The target is a DUF4258 domain-containing protein.

Target sequence: MIIWIAYLKYRAELRGLDLAKIERILRFGEERYCDAVTGRMIAIGKHGGLLVTIPYDMTGGDIVPVTIHATTRQQGNCRLKSGRFHYA

Starting minibinder sequence: NKEEEKEKLQIFILRVADFIAANGLNFKLLDQLEDIYEKIVLGPDVNVEEEREKVIKILKEFLKKLSQ

Predicted starting complex, target first:
Amino acid sequence: MIIWIAYLKYRAELRGLDLAKIERILRFGEERYCDAVTGRMIAIGKHGGLLVTIPYDMTGGDIVPVTIHATTRQQGNCRLKSGRFHYA
Amino acid sequence: NKEEEKEKLQIFILRVADFIAANGLNFKLLDQLEDIYEKIVLGPDVNVEEEREKVIKILKEFLKKLSQ
């Protein structure tokens, strides 16, 4: 189950991001990491033509996305190489 | 180097965002921080020092609101 916190909805609306597309990434996306800096899980996927990073918490089997950022493949690769992101 | 300075600034932004979320959940300031974070990721010619000053101003604005 996905819990939509108010800040995530606020940011998505402001930036023209579609919660349904975010949900698809969170439910069906395969690219997942743990962020050693924040301790959060990371889902990476495409929102249309835009590559996005979605940090989220897991609470009792529920997925709680906290925010969403546009990103690049280069940044993701850099974080894997440095050990900031590691496979979940 | 420039890549290292960008990473340090992004970590600083995440810490400021965590602090704001924990102490008042100011959506406007959080969104501004997230926008700076994205700009650093997406922009090849980002002025790190200039963006750092923006983050500091956002933190100062939040701290003033807490004192009211």

Every structure and outcome here is a computed prediction, and none comes from a measurement.

## Design 1: Reversing a charge

What happens if the binder's second helix takes E38K? Predicted binding is weaker than for the starting design, our incumbent. Binder Glu38 forms a salt bridge with target Arg11, rests against His69 and Ala70, and hydrogen-bonds to the Ala70 backbone. The lysine variant cannot be placed reliably, perhaps because like charges now meet.

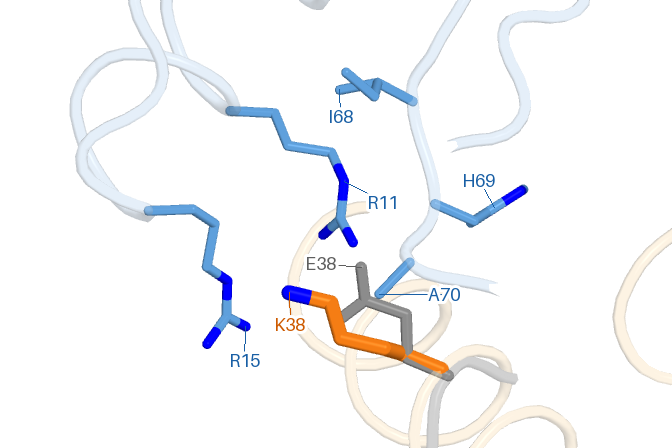
E38K overlaid on the earlier pose, with the old side chain gray, the new one orange, and target Arg11, His69 and Ala70 blue. Dashes in these pictures mark polar contacts in a single prediction; the text goes by what most predictions agree on, which may be fewer bonds.

## Design 2: Three charged positions

How does D18Y/K28M/D31E fare? It comes out behind in the prediction, with no dependable binding geometry. Binder Asp18 and Lys28 only graze the target, whereas Asp31 pairs with target Arg11 and Arg15. With all three changed, no single mutation can be blamed.

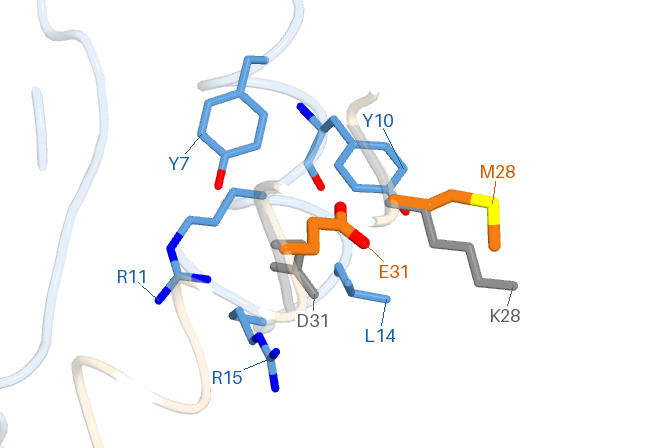
D31E and K28M overlaid on the earlier pose, near target Tyr10, Arg11 and Arg15.

## Design 3: A serine and two tryptophans

What would you expect from I11S/R15W/L42W? Predicted affinity is lower. In the incumbent, Ile11 lies against target Val37, which binder Arg15 just brushes, and Leu42 covers target Ala70 and Thr71. Shrinking one hydrophobic side chain and enlarging another may spoil the fit, though the new arrangement is uncertain.

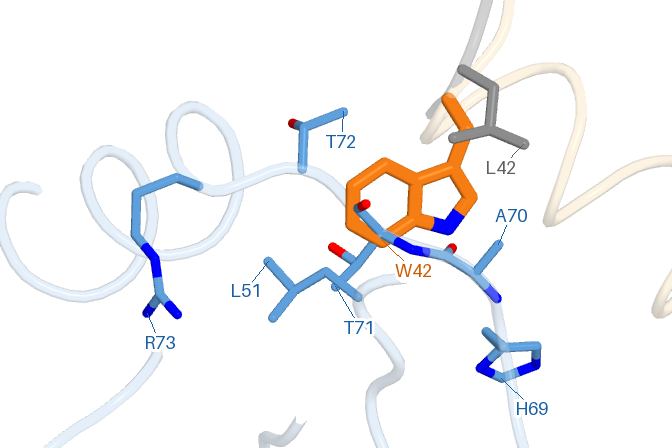
L42W overlaid on the earlier pose, near target Ala70 and Thr71.

## Design 4: One change on each helix

Where does Q10L/E34D land? It comes out far ahead in the prediction and becomes the incumbent. Like the glutamate before it, binder Asp34 hydrogen-bonds to target Thr67 and His69, but it adds a hydrogen bond to Tyr7 and a salt bridge with Arg11.

On the first helix, Leu10 gives up glutamine's hydrogen bond to target Arg79, while binder Leu14 gains contact with target Thr38. The shorter acid seems the likelier cause, although this pair alone cannot establish that.

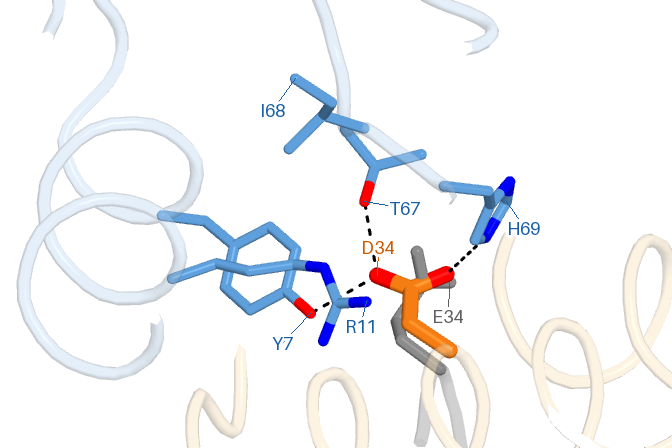
E34D among target Tyr7, Arg11, Thr67 and His69.

## Design 5: A ring at position 38

What does E38W do? It is predicted to destabilize the complex greatly, and no convincing pose emerges. Tryptophan has no charge to replace binder Glu38's salt bridge with target Arg11, and its bulk may fit poorly beside target His69 and Ala70.

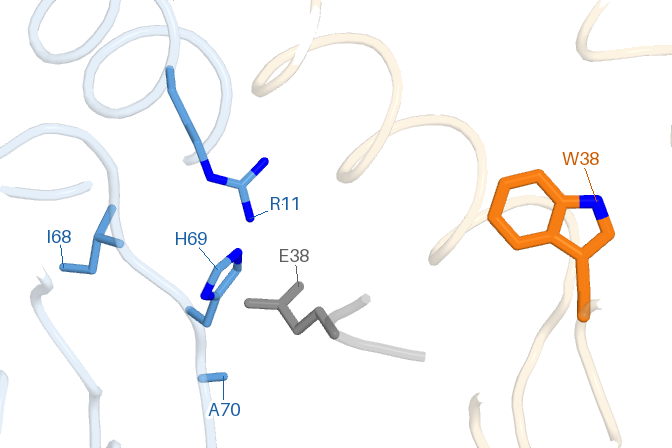
E38W overlaid on the earlier pose, near target Arg11, His69 and Ala70.

## Design 6: Two larger side chains

How does L14W/D34E compare? Predicted binding is much weaker. Binder Trp14 reaches target Val37 as well as Thr38, but Glu34 loses the hydrogen bonds to target Tyr7 and His69, despite staying paired with Arg11. Binder Asp18 also loses its salt bridge with target Arg40. The added packing apparently cannot repay these losses.

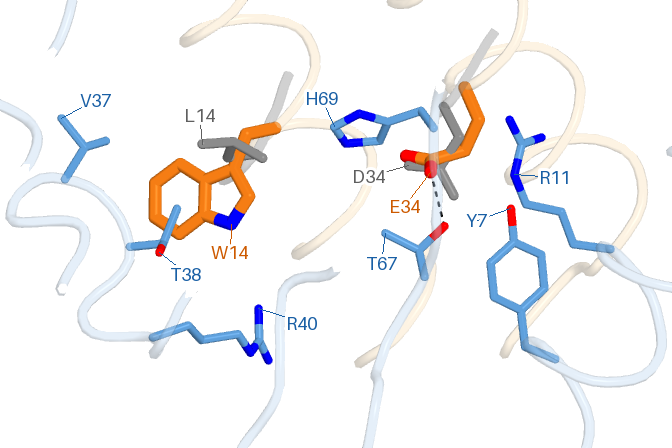
D34E and L14W with target Tyr7, Arg11, Val37, Thr38 and His69.

## Design 7: Lengthening an acid

Does D31E matter on its own? Predicted affinity is about the same, so the incumbent stays. Binder Glu31 keeps the salt bridge with target Arg11, gives up target Arg15 and Tyr10, and gains another hydrogen bond to Tyr7 and contact with target Leu14. These exchanges plausibly cancel.

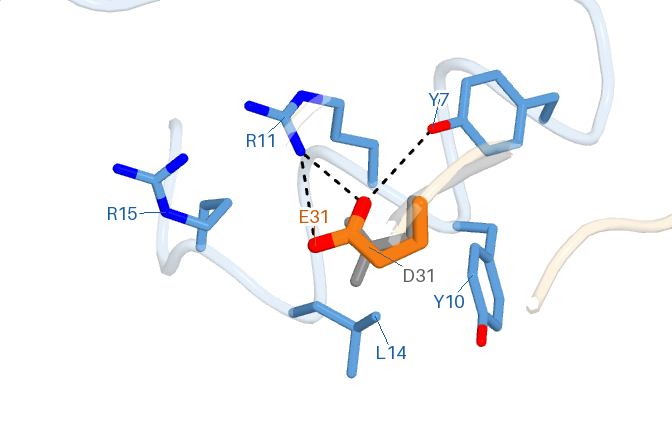
D31E beside target Tyr7, Tyr10, Arg11, Leu14 and Arg15.

## Design 8: Redistributing polarity

What follows from E7W/L30E/V41T? The predicted effect is strongly negative, and the binder's placement is unresolved. The incumbent's Glu7 pairs with target Arg79 and Arg84, its Leu30 leans on target Tyr7, and its Val41 meets target Thr71 and Gln75. Removing salt bridges or putting a charge against an aromatic ring could each be costly.

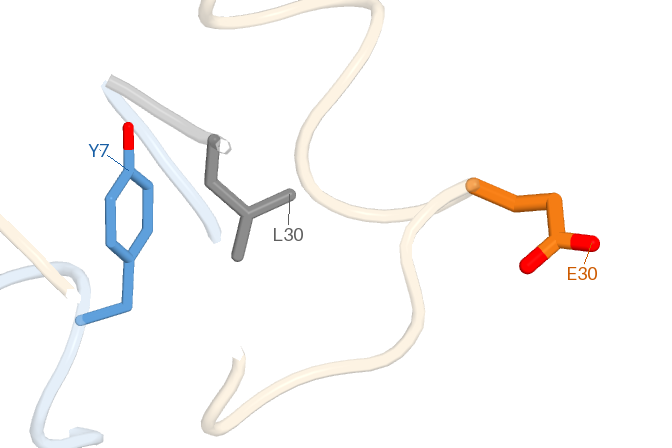
L30E overlaid on the earlier pose, beside target Tyr7.

## Design 9: Exchanging aromatics

How is F27W received? It falls far behind in the prediction. Binder Phe27 nestles against Ala6, Tyr7 and Tyr10 on a target helix, whereas Trp27 holds no lasting contact, and several contacts elsewhere disappear. This patch seems to suit the smaller ring.

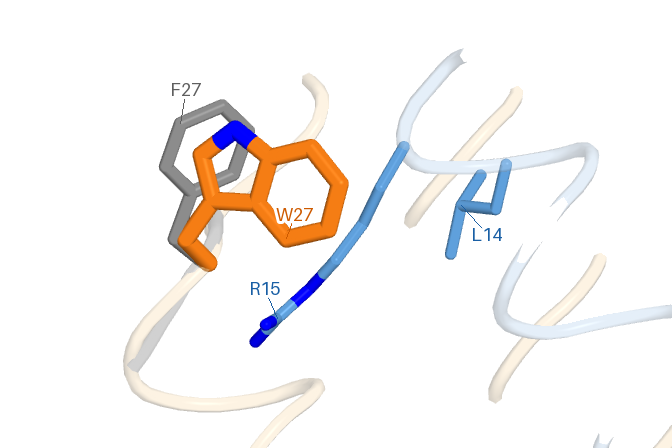
F27W with the old binder overlaid on the new pose, near target Leu14 and Arg15.

## Design 10: An amide and a histidine

What about E38N/L42H? Predicted affinity is far lower, with no trustworthy pose. Binder Glu38 and Leu42 both sit on the target loop around Ala70. Asparagine removes the charge facing target Arg11 and histidine makes a hydrophobic contact more polar, so either could be responsible.

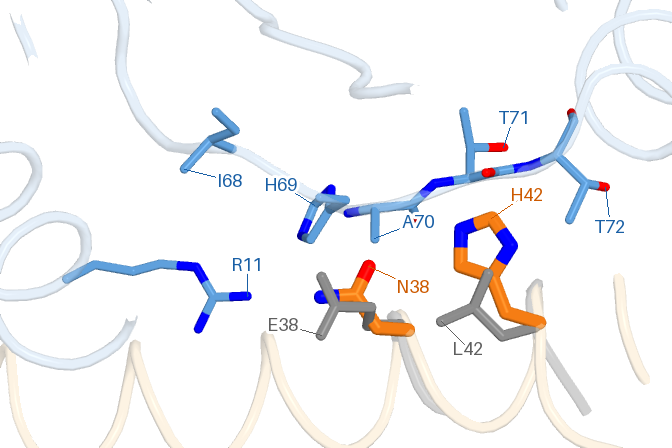
E38N and L42H overlaid on the earlier pose, near target Arg11, Ala70 and Thr71.

## Design 11: Two hydrophobic substitutions

Which way does D18M/L30F move things? It is predicted to destabilize the complex severely. Methionine cannot reproduce binder Asp18's salt bridge with target Arg40, and phenylalanine may crowd target Tyr7 where Leu30 fitted. Without a reliable structure, both explanations remain tentative.

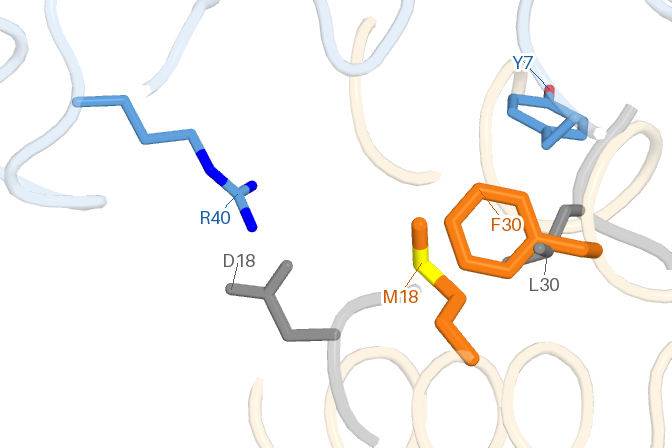
L30F and D18M with target Tyr7 and Arg40.

## Design 12: Along the second helix

What comes of D34M/V41T/L42W? Predicted binding is much weaker, and the geometry is unsettled. Methionine lacks the carboxylate through which binder Asp34 links target Tyr7, Arg11, Thr67 and His69. That is a plausible cause, but the other mutations also alter residues resting on target Thr71.

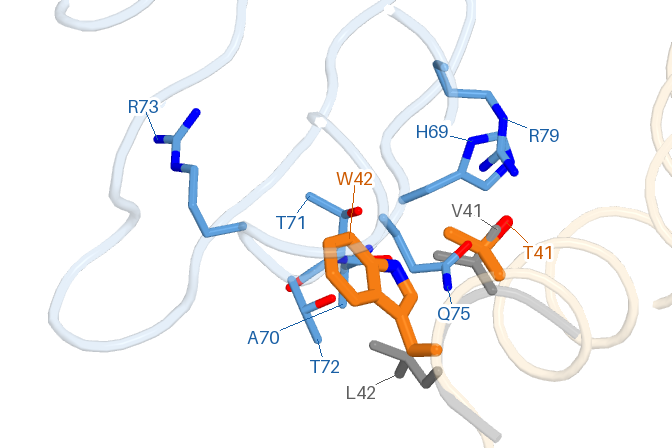
L42W and V41T overlaid on the earlier pose, near target Ala70, Thr71 and Gln75.

## Design 13: A ring at position 30

How does the complex respond to L30W? The predicted effect is strongly negative. Binder Leu30 holds target Tyr7 through packing and a backbone hydrogen bond, while Trp30 finds no stable partner. The binder shifts and loses salt bridges to target Arg40 and Arg11, suggesting that the ring is too large here.

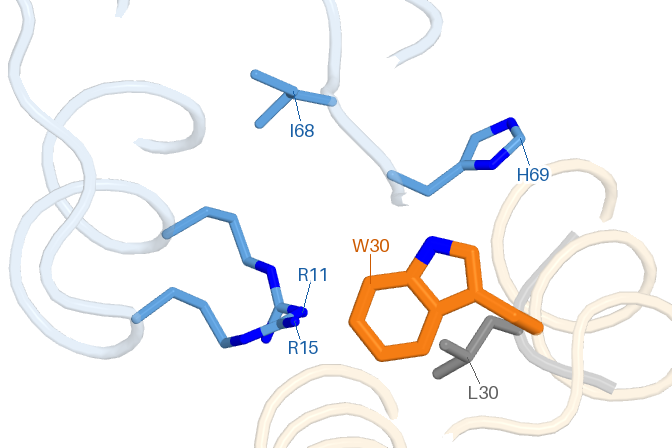
L30W with the old binder overlaid on the new pose, near target Arg11, Arg15 and His69.

## Design 14: Second and third helices

What do you make of D34E/I56K? It comes out far behind in the prediction. Binder position 56 has no persistent target contact before or after, while Glu34 loses the hydrogen bond to target Tyr7 and the salt bridge with Arg11. Read with designs 4 and 6, this points to a preference for aspartate, although Lys56 could affect the binder's own fold.

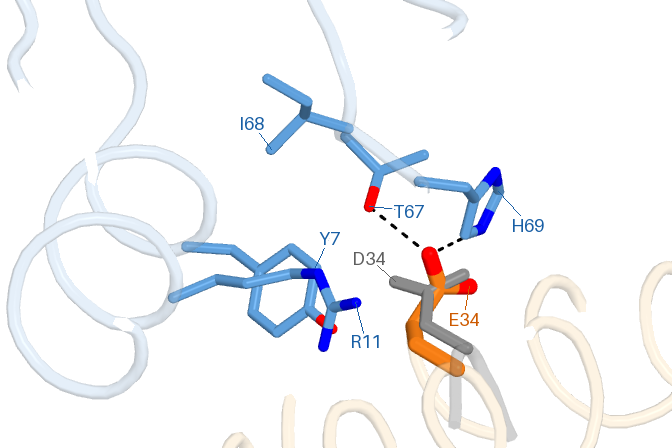
D34E among target Tyr7, Arg11, Thr67 and His69.

## Design 15: A smaller side chain

Does V41A change anything? Predicted affinity is lower. Binder Val41 fits against target Thr71 and Gln75, but alanine only skims Thr72 and Gln75. The missing methyl groups probably supplied useful packing.

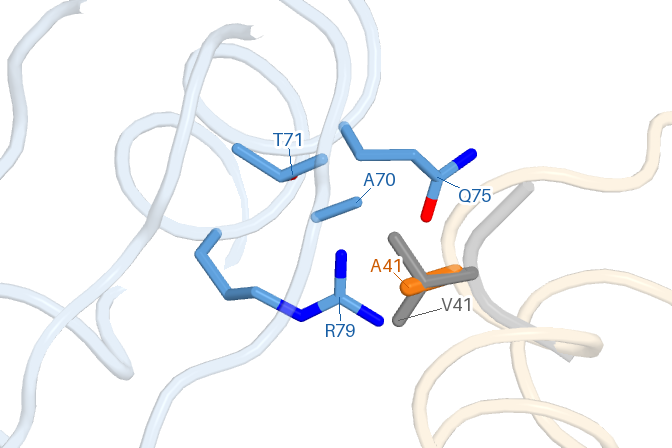
V41A near target Thr71 and Gln75.

## Design 16: A loop position

What is the effect of G43D, just past the second helix? It is predicted to stabilize the complex and becomes the incumbent. Neither residue touches the target consistently. Binder Tyr37 switches its hydrogen bond from target Arg84 to Arg79, and binder Leu14 leaves target Thr38. These contacts do not explain the gain, though added negative charge may suit the arginine-rich surface.

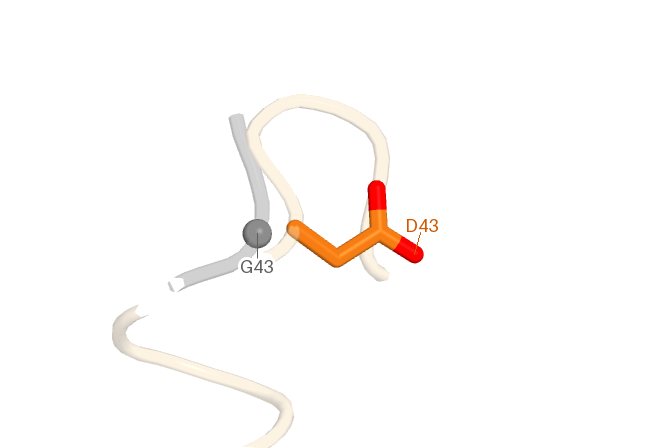
G43D, with no target residue close enough to be drawn.

## Design 17: An acid, a ring and a hydroxyl

Where would you place K28E/D34F/V41S? Predicted binding is far weaker. Binder Phe34 touches target Tyr7 and Thr67 but makes none of aspartate's polar bonds. Ser41 retains little of valine's packing, and binder position 28 stays peripheral. Losses at both 34 and 41 probably contribute.

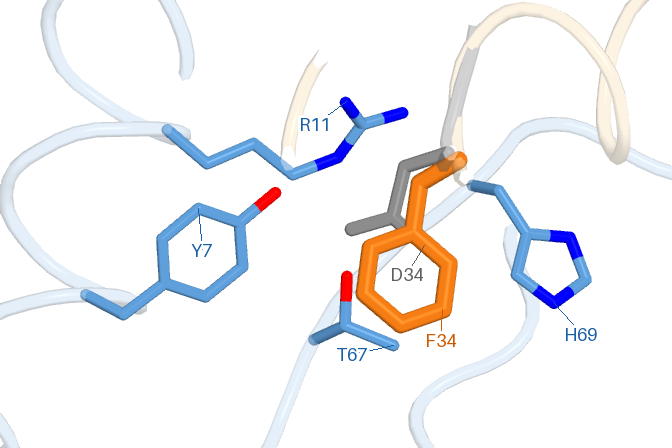
D34F among target Tyr7, Arg11, Thr67 and His69.

## Design 18: Two threonines and an alanine

How does L10T/D35A/V41T turn out? It comes out ahead in the prediction and takes over as the incumbent. Where Leu10 made only glancing contact, binder Thr10 hydrogen-bonds to target Arg79 and Arg84. Thr41, branched like valine, keeps the packing against target Thr71 and Gln75 and adds a hydrogen bond to Gln75.

Binder Ala35 surrenders salt bridges with target Arg11 and Arg15. The new bonds may outweigh that loss, but no mutation is isolated. V41T also appears in designs 8 and 12, a reminder that a group's outcome need not describe each member.

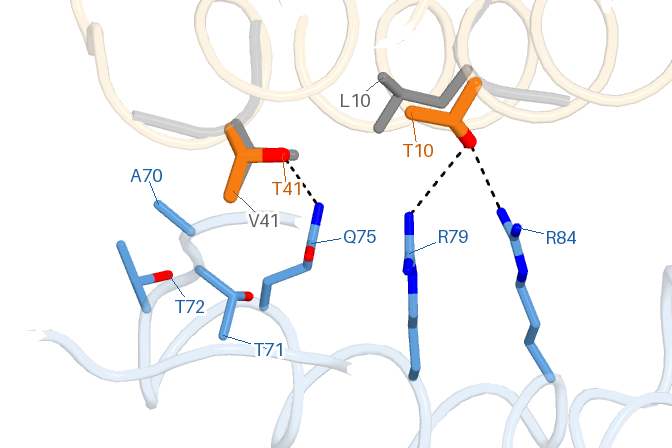
V41T and L10T with target Thr71, Gln75, Arg79 and Arg84.

## Design 19: An amide at position 42

What does L42Q bring? Predicted affinity is much lower, and the incumbent stays. Binder Leu42 covers target Ala70 and Thr71, while glutamine keeps only Ala70. This loop seems to prefer a nonpolar partner of leucine's shape.

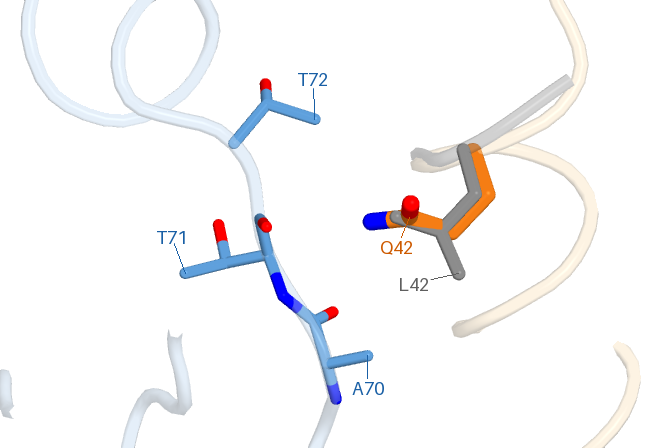
L42Q beside target Ala70, Thr71 and Thr72.

## What the predictions favor

Design 18 is the best overall, with predicted binding far stronger than at the start. Relative to the starting design, it carries Q10T/E34D/D35A/V41T/G43D.

Its sequence: NKEEEKEKLTIFILRVADFIAANGLNFKLLDQLDAIYEKITLDPDVNVEEEREKVIKILKEFLKKLSQ

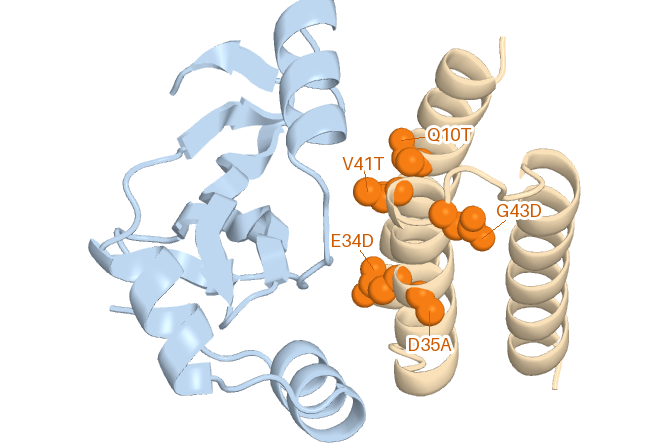
The final complex, with the target pale blue, the binder pale orange, and side chains that differ from the start as orange spheres.

So what does this target want? The predictions favor precisely placed acids on the binder's second helix. Asp34 links target Tyr7, Arg11, Thr67 and His69, and Glu38 joins target Arg11 to the Ala70 backbone. Binder position 31 accepts either acid, and the acid at 35 can go, at least alongside the two threonines.

Around these charges, the favored binder packing comes from Phe27 and Leu30 at target Tyr7, Tyr37 at target His69, and a branched residue at 41 plus Leu42 at target Thr71. On the first helix, the best design offers Glu7 and Thr10 to target Arg79 and Arg84, Ile11 to target Val37, and Asp18 to target Arg40, though none of these is tested alone.

The predictions argue against removing the binder's negative charge at 38, lengthening or neutralizing Asp34, putting tryptophan at 27 or 30, trimming 41 to alanine, or making 42 polar.